The target is small ribosomal subunit protein bS6 from Spirochaetaceae.

Target sequence: MRTYEAACVFKAEEEKYQASREEVLKVLKELGAESIKEHDMAVRTLAYQIEGELQAHYLVFEFKMDPASAHQIEDRVKYFDDLLRILVTRQDD

Starting nanobody, numbered sequentially along the chain: DVQLQASGGGSVQAGGSLRLSCVASQNNAFRDRAGWYRQVPGSQRERVALILFDMTDYAGSVEGRFTISRDNAKNSIYLQMNNLKPEDSAVYYCRADGGDSYWGQGTQVTVSS

Co-folded model of the target and the binder:
């Protein structure tokens, strides 16, 4: 088990944000994430449009997960329409 | 692998300023994510500044005093630290993007009252 962050950029509309947040959270749990913490960075104005959006909701999940499973996260969520960007990084050595 | 070199630490009086630098060995090391963290011995690392894509964010304790910046041409990030306080004393670490980023080696900041 290692510590990871999943930095997520969601569409800003509240219902879309909440639904897509729950979808990502479900994938994290299915892949065996433990000790999940959320760091809500709120809606921010984008410097450049992402898929036609001028604003986005930034959220960072922090969790513990087996490295092999953590490497699957981005592939498991890549077709979520309301998730504009994701970056998974390991936070411990 | 990406190697990170943090520098610019030192001793300064309270109210003073320091500028930290972090240079990465690989191009585009700071494209998607970059950050500065600090640690006092015996405590967990605390994130003080973050670039996430094009958004910046700061810990409440440093907001308004610290500014993170990125220079892709120099493959570097910086932390401008103004109005330093004794509680800012710590080892400061930089962090690049990508899943396999290394922590920088850290640079000591000591603020005397």
């Amino acid at each position: 088990m290692r510590t990871y962050e999943a930095a997520c950029v969601f569409k800003a509309e509240e219902e879309k944000y909440q639904a897509s947040r729950e979808e990502v959270l479900k994938v994290l749990k299915e892949l065996g994430a433990e000790s999940i913490k959320e760091h809500d960075m709120a809606v921010r104005t984008l410097a450049y449009q992402i898929e036609g959006e001028l604003q986005a909701h930034y959220l960072v999940f922090e969790f513990k997960m087996d490295p092999a499973s953590a490497h699957q996260i981005e592939d498991r969520v890549k077709y979520f329409d309301d998730l504009l960007r994701i970056l998974v990084t390991r936070q411990d050595d | 692998d990406v190697q990170l070199q943090a520098s610019g630490g030192g001793s300064v009086q309270a109210g003073g300023s320091l500028r930290l630098s972090c240079v990465a060995s690989q191009n585009n090391a700071f494209r998607d994510r970059a950050g500065w963290y600090r640690q006092v011995p015996g405590s967990q690392r605390e994130r003080v500044a973050l670039i996430l894509f094009d958004m910046t964010d700061y810990a409440g304790s440093v907001e308004g005093r610290f500014t993170i910046s990125r220079d892709n041409a120099k493959n570097s990030i910086y932390l401008q630290m103004n109005n330093l306080k004794p509680e800012d004393s710590a080892v400061y670490y930089c962090r690049a993007d990508g899943g396999d980023s290394y922590w920088g080696q850290g640079t000591q900041v000591t603020v005397s009252s």

All structures and binding outcomes here are predictions from modeled interfaces, not measurements.

## Mutant 1

The starting binder has no reliable pose, so its contacts are unknown. What happens with alanine in place of Leu52 and isoleucine in place of Met55 in CDR2, plus lysine in place of Arg95 in CDR3?

Result: Computed binding goes down. The pose remains uncertain, and no single substitution can be blamed. The starting design stays.

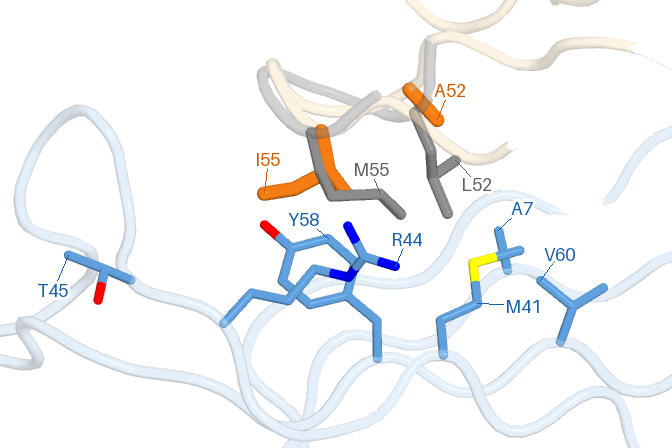
Binder Ala52 and Ile55 with target Ala7, Met41, Arg44 and Tyr58, showing old side chains in gray, new ones in orange and target residues in blue. Here and below, any dashes link polar atoms that lie close in one sampled model; the text goes by what most predictions agree on, which may be fewer bonds.

## Mutant 2

Binder Asp54, in CDR2, likewise has no dependable contacts. How does serine fare in its place?

Result: The mutant is predicted to bind better and becomes the best design so far. A pose emerges in which Ser54 packs against target Tyr48 and forms a backbone-to-backbone hydrogen bond with Ala47. A small, uncharged side chain probably fits this target loop more easily than a carboxylate.

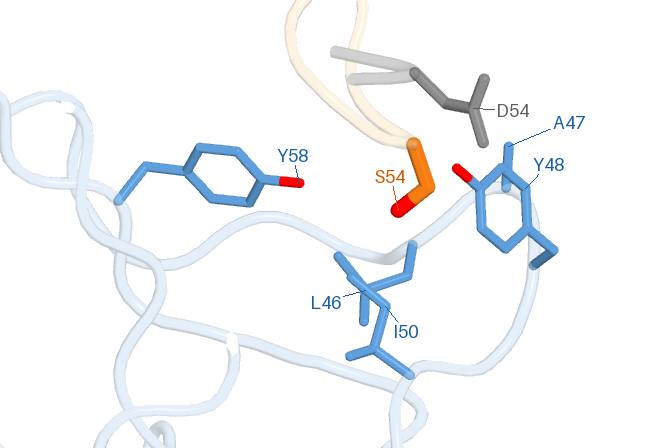
Serine in place of binder Asp54, beside target Leu46, Ala47 and Tyr48.

## Mutant 3

In CDR3, binder Asp100 forms a salt bridge with target Arg90. What does arginine in place of Asp100 do?

Result: Computed binding goes up, and Arg100 is kept. The local contacts do not explain this, since like charges now sit together. Elsewhere, binder Arg33 loses a hydrogen bond to target Thr89, while Ser54 gains contacts with target Leu46, Ala47 and Tyr58. The benefit may come from a better-seated CDR2.

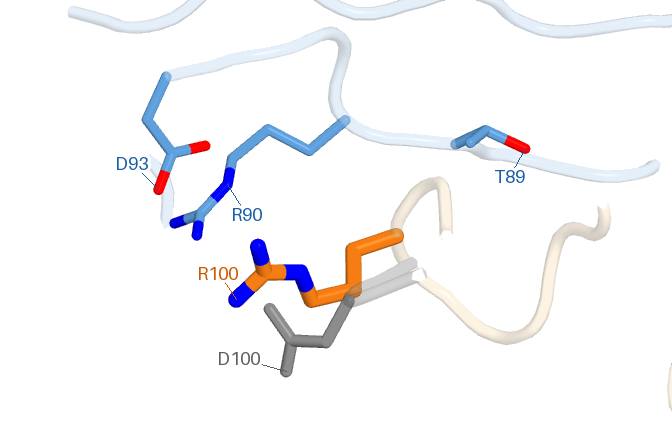
Arginine in place of binder Asp100 near target Thr89, Arg90 and Asp93, with the old binder laid onto the new pose.

## Mutant 4

Binder Ser54 now packs against target Leu46, Tyr48 and Ile50, and hydrogen-bonds to Tyr58 and the backbone of Ala47 and Tyr48. What is the effect of threonine in place of Ser54?

Result: This is predicted to be harmful, so serine stays. Thr54 touches target Tyr48 and hydrogen-bonds to Tyr58, but the bonds to the loop backbone vanish. Binder Leu52 also loses its bond to target Tyr58, and Arg33 its packing on Leu87. The extra methyl group probably crowds the loop.

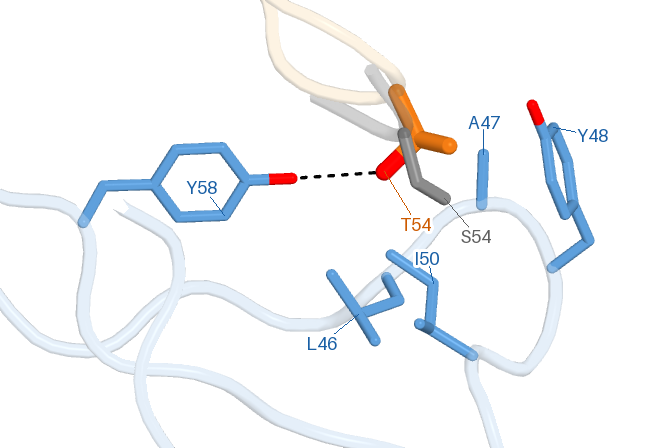
Threonine in place of binder Ser54, with target Ala47, Tyr48 and Tyr58.

## Mutant 5

Binder Met55 lies against target Met41, Arg44 and Tyr58. What follows from phenylalanine in place of Met55?

Result: The mutant is predicted to bind far worse and is dropped. No reliable pose remains. A rigid ring may be unable to follow a surface that flexible methionine can fit.

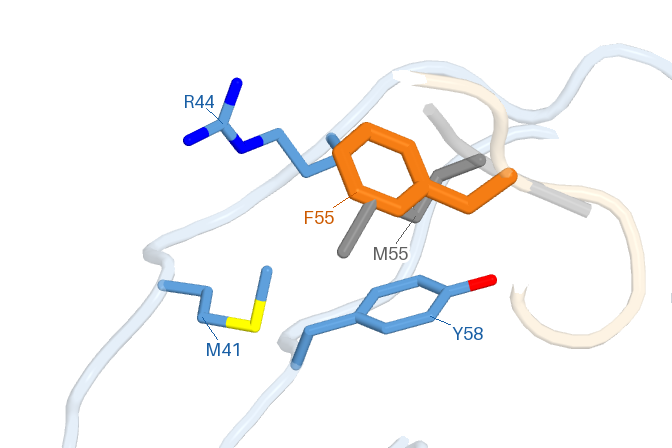
Phenylalanine in place of binder Met55, near target Met41, Arg44 and Tyr58.

## Mutant 6

Binder Asp57, in CDR2, packs on target Met41 and forms a salt bridge with Arg44. How does alanine in its place compare?

Result: Computed binding goes down, and Asp57 stays. Ala57 only grazes those target residues, and binder Ser54 loses some of its hold on the target loop. The charge pair likely helps anchor CDR2.

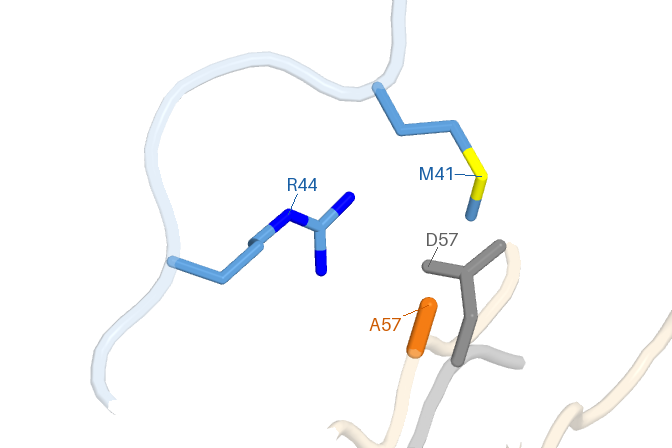
Alanine in place of binder Asp57, with target Met41 and Arg44.

## Mutant 7

Binder Leu50, in CDR2, only brushes target Met41. What about aspartate in place of Leu50?

Result: The substitution is predicted to be harmless but brings no gain, so it is not kept. Asp50 makes no lasting target contact. Binder Asp97 and Ser101 gain hydrogen bonds to target Thr89 and Gln91, respectively, perhaps offsetting contacts that Ser54 loses.

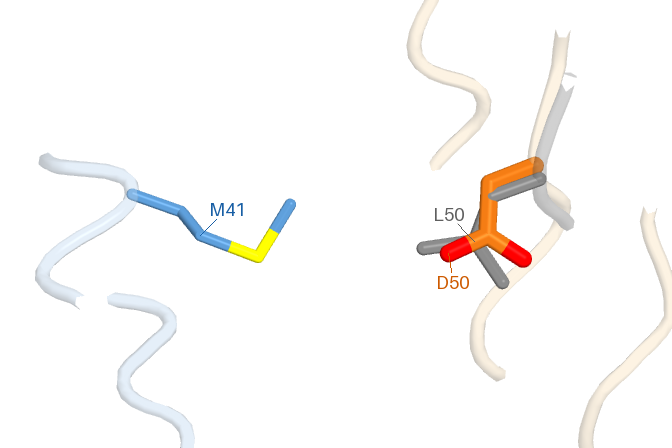
Aspartate in place of binder Leu50, with target Met41.

## Mutant 8

In CDR3, binder Ser101 lightly touches target Thr89 and Arg90. What happens with alanine in place of Ser101?

Result: This mutant is predicted to bind better and becomes the best design so far. Ala101 pairs backbone to backbone with target Arg90, and binder Asp97 gains a hydrogen bond to target Thr89. Removing the hydroxyl may let CDR3 settle along this strand.

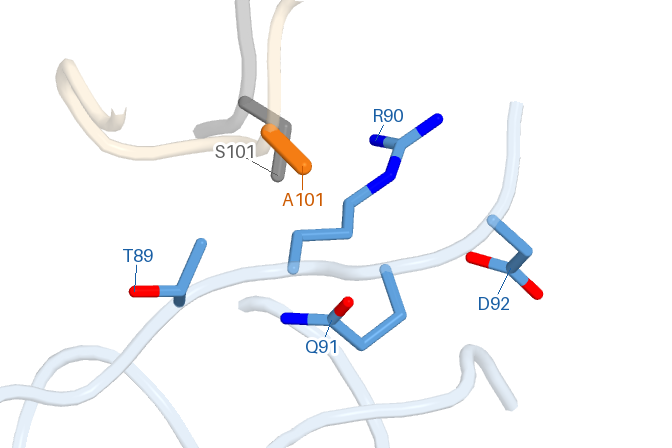
Alanine in place of binder Ser101, beside target Thr89, Arg90 and Gln91.

## Mutant 9

Binder Gly98, in CDR3, has no persistent contact with the target. Does threonine in its place change anything?

Result: Computed binding is about the same, and Gly98 stays. Thr98 makes no lasting contact either, which probably explains the tolerance, although binder Phe53 loses its backbone hydrogen bond to target Tyr48.

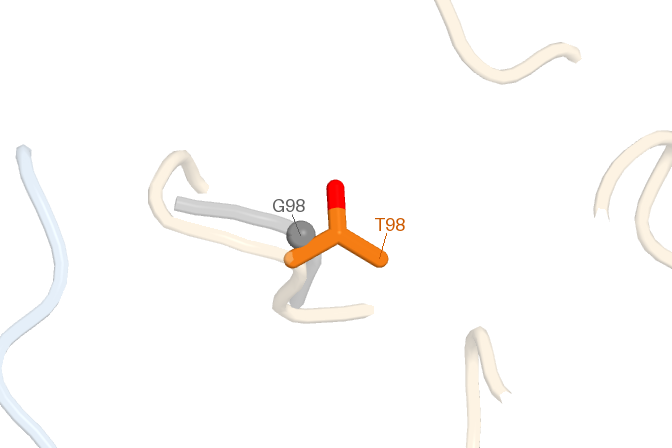
Threonine in place of binder Gly98, with no target residue close enough to draw.

## Mutant 10

In CDR1, binder Arg33 forms a salt bridge with target Glu5 and packs on Leu87. How does serine in place of Arg33 fare?

Result: Predicted binding hardly moves, and the substitution is set aside. Ser33 just grazes target Leu87, and binder Asp97 loses its bond to target Thr89. The salt bridge apparently adds little overall.

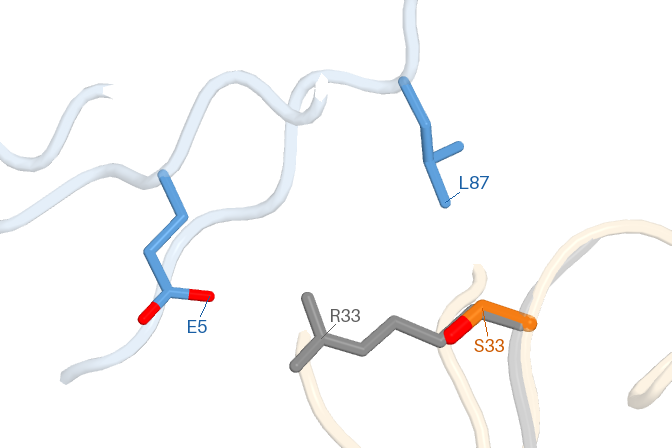
Serine in place of binder Arg33, with target Glu5 and Leu87.

## Mutant 11

Binder Ser54 packs on target Leu46, Tyr48 and Ile50 and hydrogen-bonds to the backbone of Ala47 and Tyr48. What does tyrosine do in its place?

Result: Computed binding goes down, so Ser54 remains. Tyr54 keeps the backbone pairing with target Ala47 and packs on Tyr48 and Ile50, but the side-chain hydrogen bonds disappear, as does binder Phe53's bond to target Tyr48. Tyrosine's hydroxyl is probably too far out to stand in for serine's.

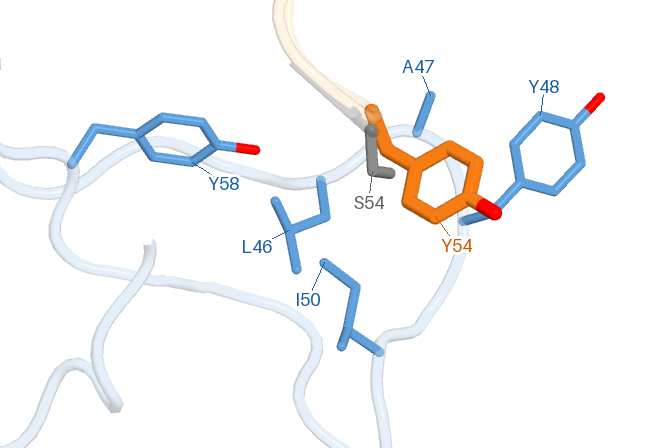
Tyrosine in place of binder Ser54, beside target Ala47, Tyr48 and Ile50.

## Mutant 12

Binder Leu50 still makes only glancing contact with target Met41. What is the effect of tyrosine in place of Leu50?

Result: It is predicted to be very harmful and is discarded. Tyr50 does pack on target Met41, but binder Phe53 and Ser54 lose contacts with the target loop. Since the smaller aspartate is tolerated, the ring's bulk may be pushing CDR2 out of position.

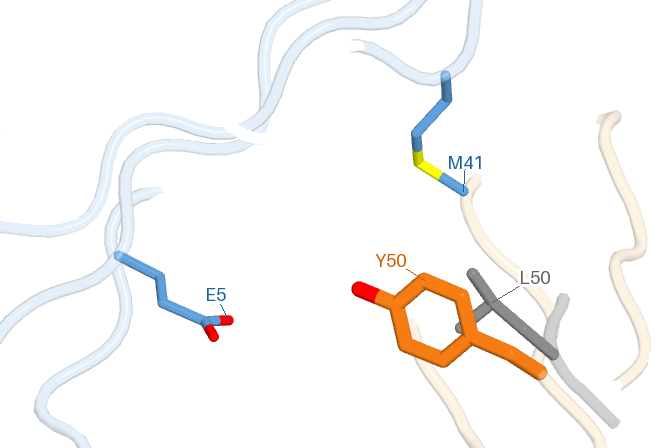
Tyrosine in place of binder Leu50, with target Glu5 and Met41.

## Mutant 13

With Ala101 now in the binder, Ser54 still packs into the target loop and bonds to its backbone. How does threonine in place of Ser54 fare in this setting?

Result: The mutant is again predicted to bind worse, and serine stays. Thr54 packs on target Tyr48 and Ile50 without hydrogen bonds, while binder Leu52 and Phe53 lose their backbone bonds to target Tyr58 and Tyr48, respectively. Branching seems a poor fit here.

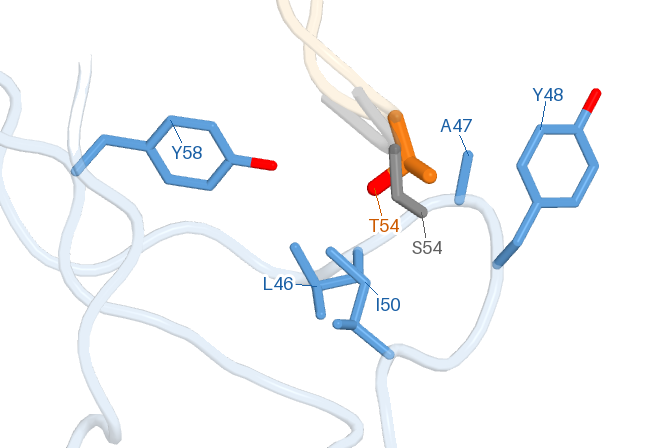
Threonine in place of binder Ser54, with target Tyr48, Ile50 and Tyr58.

## Mutant 14

Binder Asp57 touches target Met41 and pairs with Arg44, binder Gly98 has no steady partner, and binder Gly99 bonds backbone to backbone with target Arg90. What happens with glutamate in place of Asp57, threonine in place of Gly98 and serine in place of Gly99?

Result: Computed binding goes up, and all three are carried forward. Glu57 keeps the salt bridge, Ser99 keeps the backbone pairing, and the Thr98 backbone bonds to target Thr89. Binder Arg95 loses a salt bridge with target Glu5, and Asp97 its bond to Thr89. Replacing glycines may stiffen CDR3, but no one substitution can be credited, and Thr98 alone made little difference.

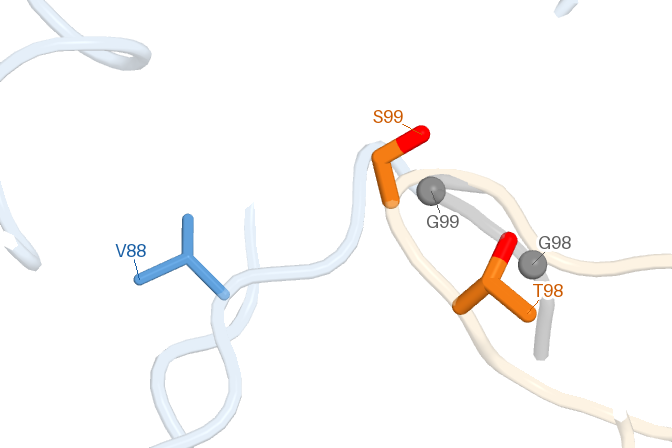
Threonine and serine in place of binder Gly98 and Gly99, with target Val88.

## Mutant 15

Binder Leu52 packs on target Ala7 and Tyr58, and its backbone hydrogen-bonds to Tyr58. How does threonine in place of Leu52 compare?

Result: Computed binding drops sharply, and no dependable pose is left, so leucine stays. Shorter, more polar threonine probably cannot cover this hydrophobic patch.

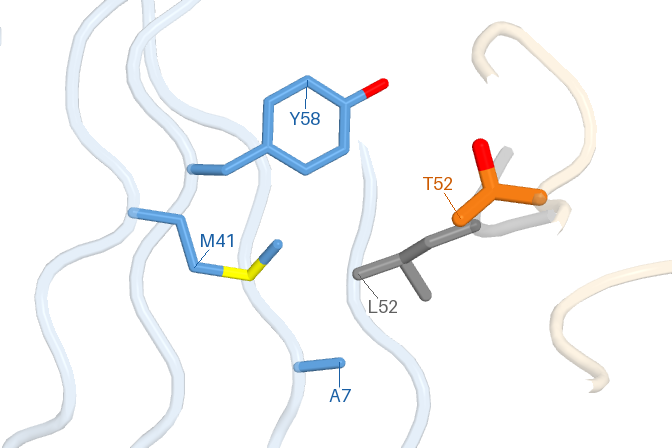
Threonine in place of binder Leu52, near target Ala7, Met41 and Tyr58.

## Mutant 16

In the best design so far, binder Arg33 pairs with target Glu5 but no longer packs on Leu87. What does serine in place of Arg33 do now?

Result: It is predicted to be helpful and is kept. Ser33 only brushes target Leu87, while the backbone of binder Met55 gains a hydrogen bond to target Tyr58. Removing the long side chain may let CDR2 settle. The same substitution was neutral earlier, so its effect seems to depend on the rest of the binder.

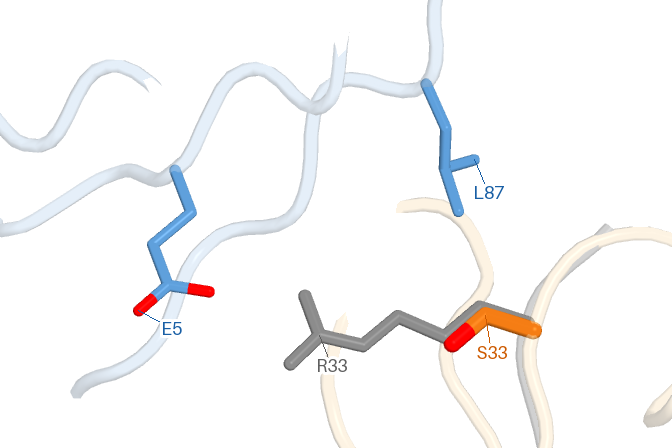
Serine in place of binder Arg33, near target Glu5 and Leu87.

## What this target wants

Mutant 16 is the overall best, with a confidently modeled interface and far better predicted binding than the start. It carries Ser33, Ser54, Glu57, Thr98, Ser99, Arg100 and Ala101.

Final sequence: DVQLQASGGGSVQAGGSLRLSCVASQNNAFRDSAGWYRQVPGSQRERVALILFSMTEYAGSVEGRFTISRDNAKNSIYLQMNNLKPEDSAVYYCRADTSRAYWGQGTQVTVSS

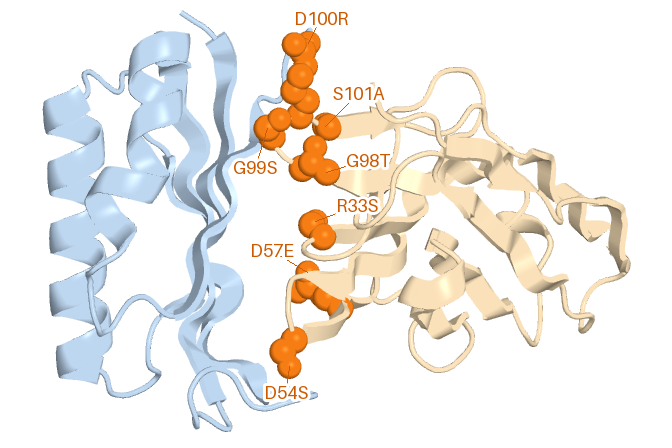
The final complex, with the target pale blue, the binder pale orange and side chains that differ from the start as orange spheres.

The predictions favor a hydrophobic CDR2 core against the target's strands. Binder Leu52 covers target Ala7 and Tyr58, flexible Met55 fits Met41, Arg44 and Tyr58, and Phe53, never varied, packs on Val9, Arg85, Ile86 and Leu87. Binder position 54 does best with serine, which is small enough to hydrogen-bond to the backbone of target Ala47 and Tyr48. Position 57 suits an acid facing target Arg44.

CDR3 holds target Thr89 and Arg90 largely through the backbone of binder Thr98, Ser99 and Ala101. Binder Arg100 is favored despite nearby target Arg90, and in the final model it forms a salt bridge with Asp93. At binder position 33, a small serine is preferred in the final setting.

The predictions argue against rings at binder positions 50, 54 and 55, threonine at 52 or 54, aspartate at 54, and removing the charge at 57.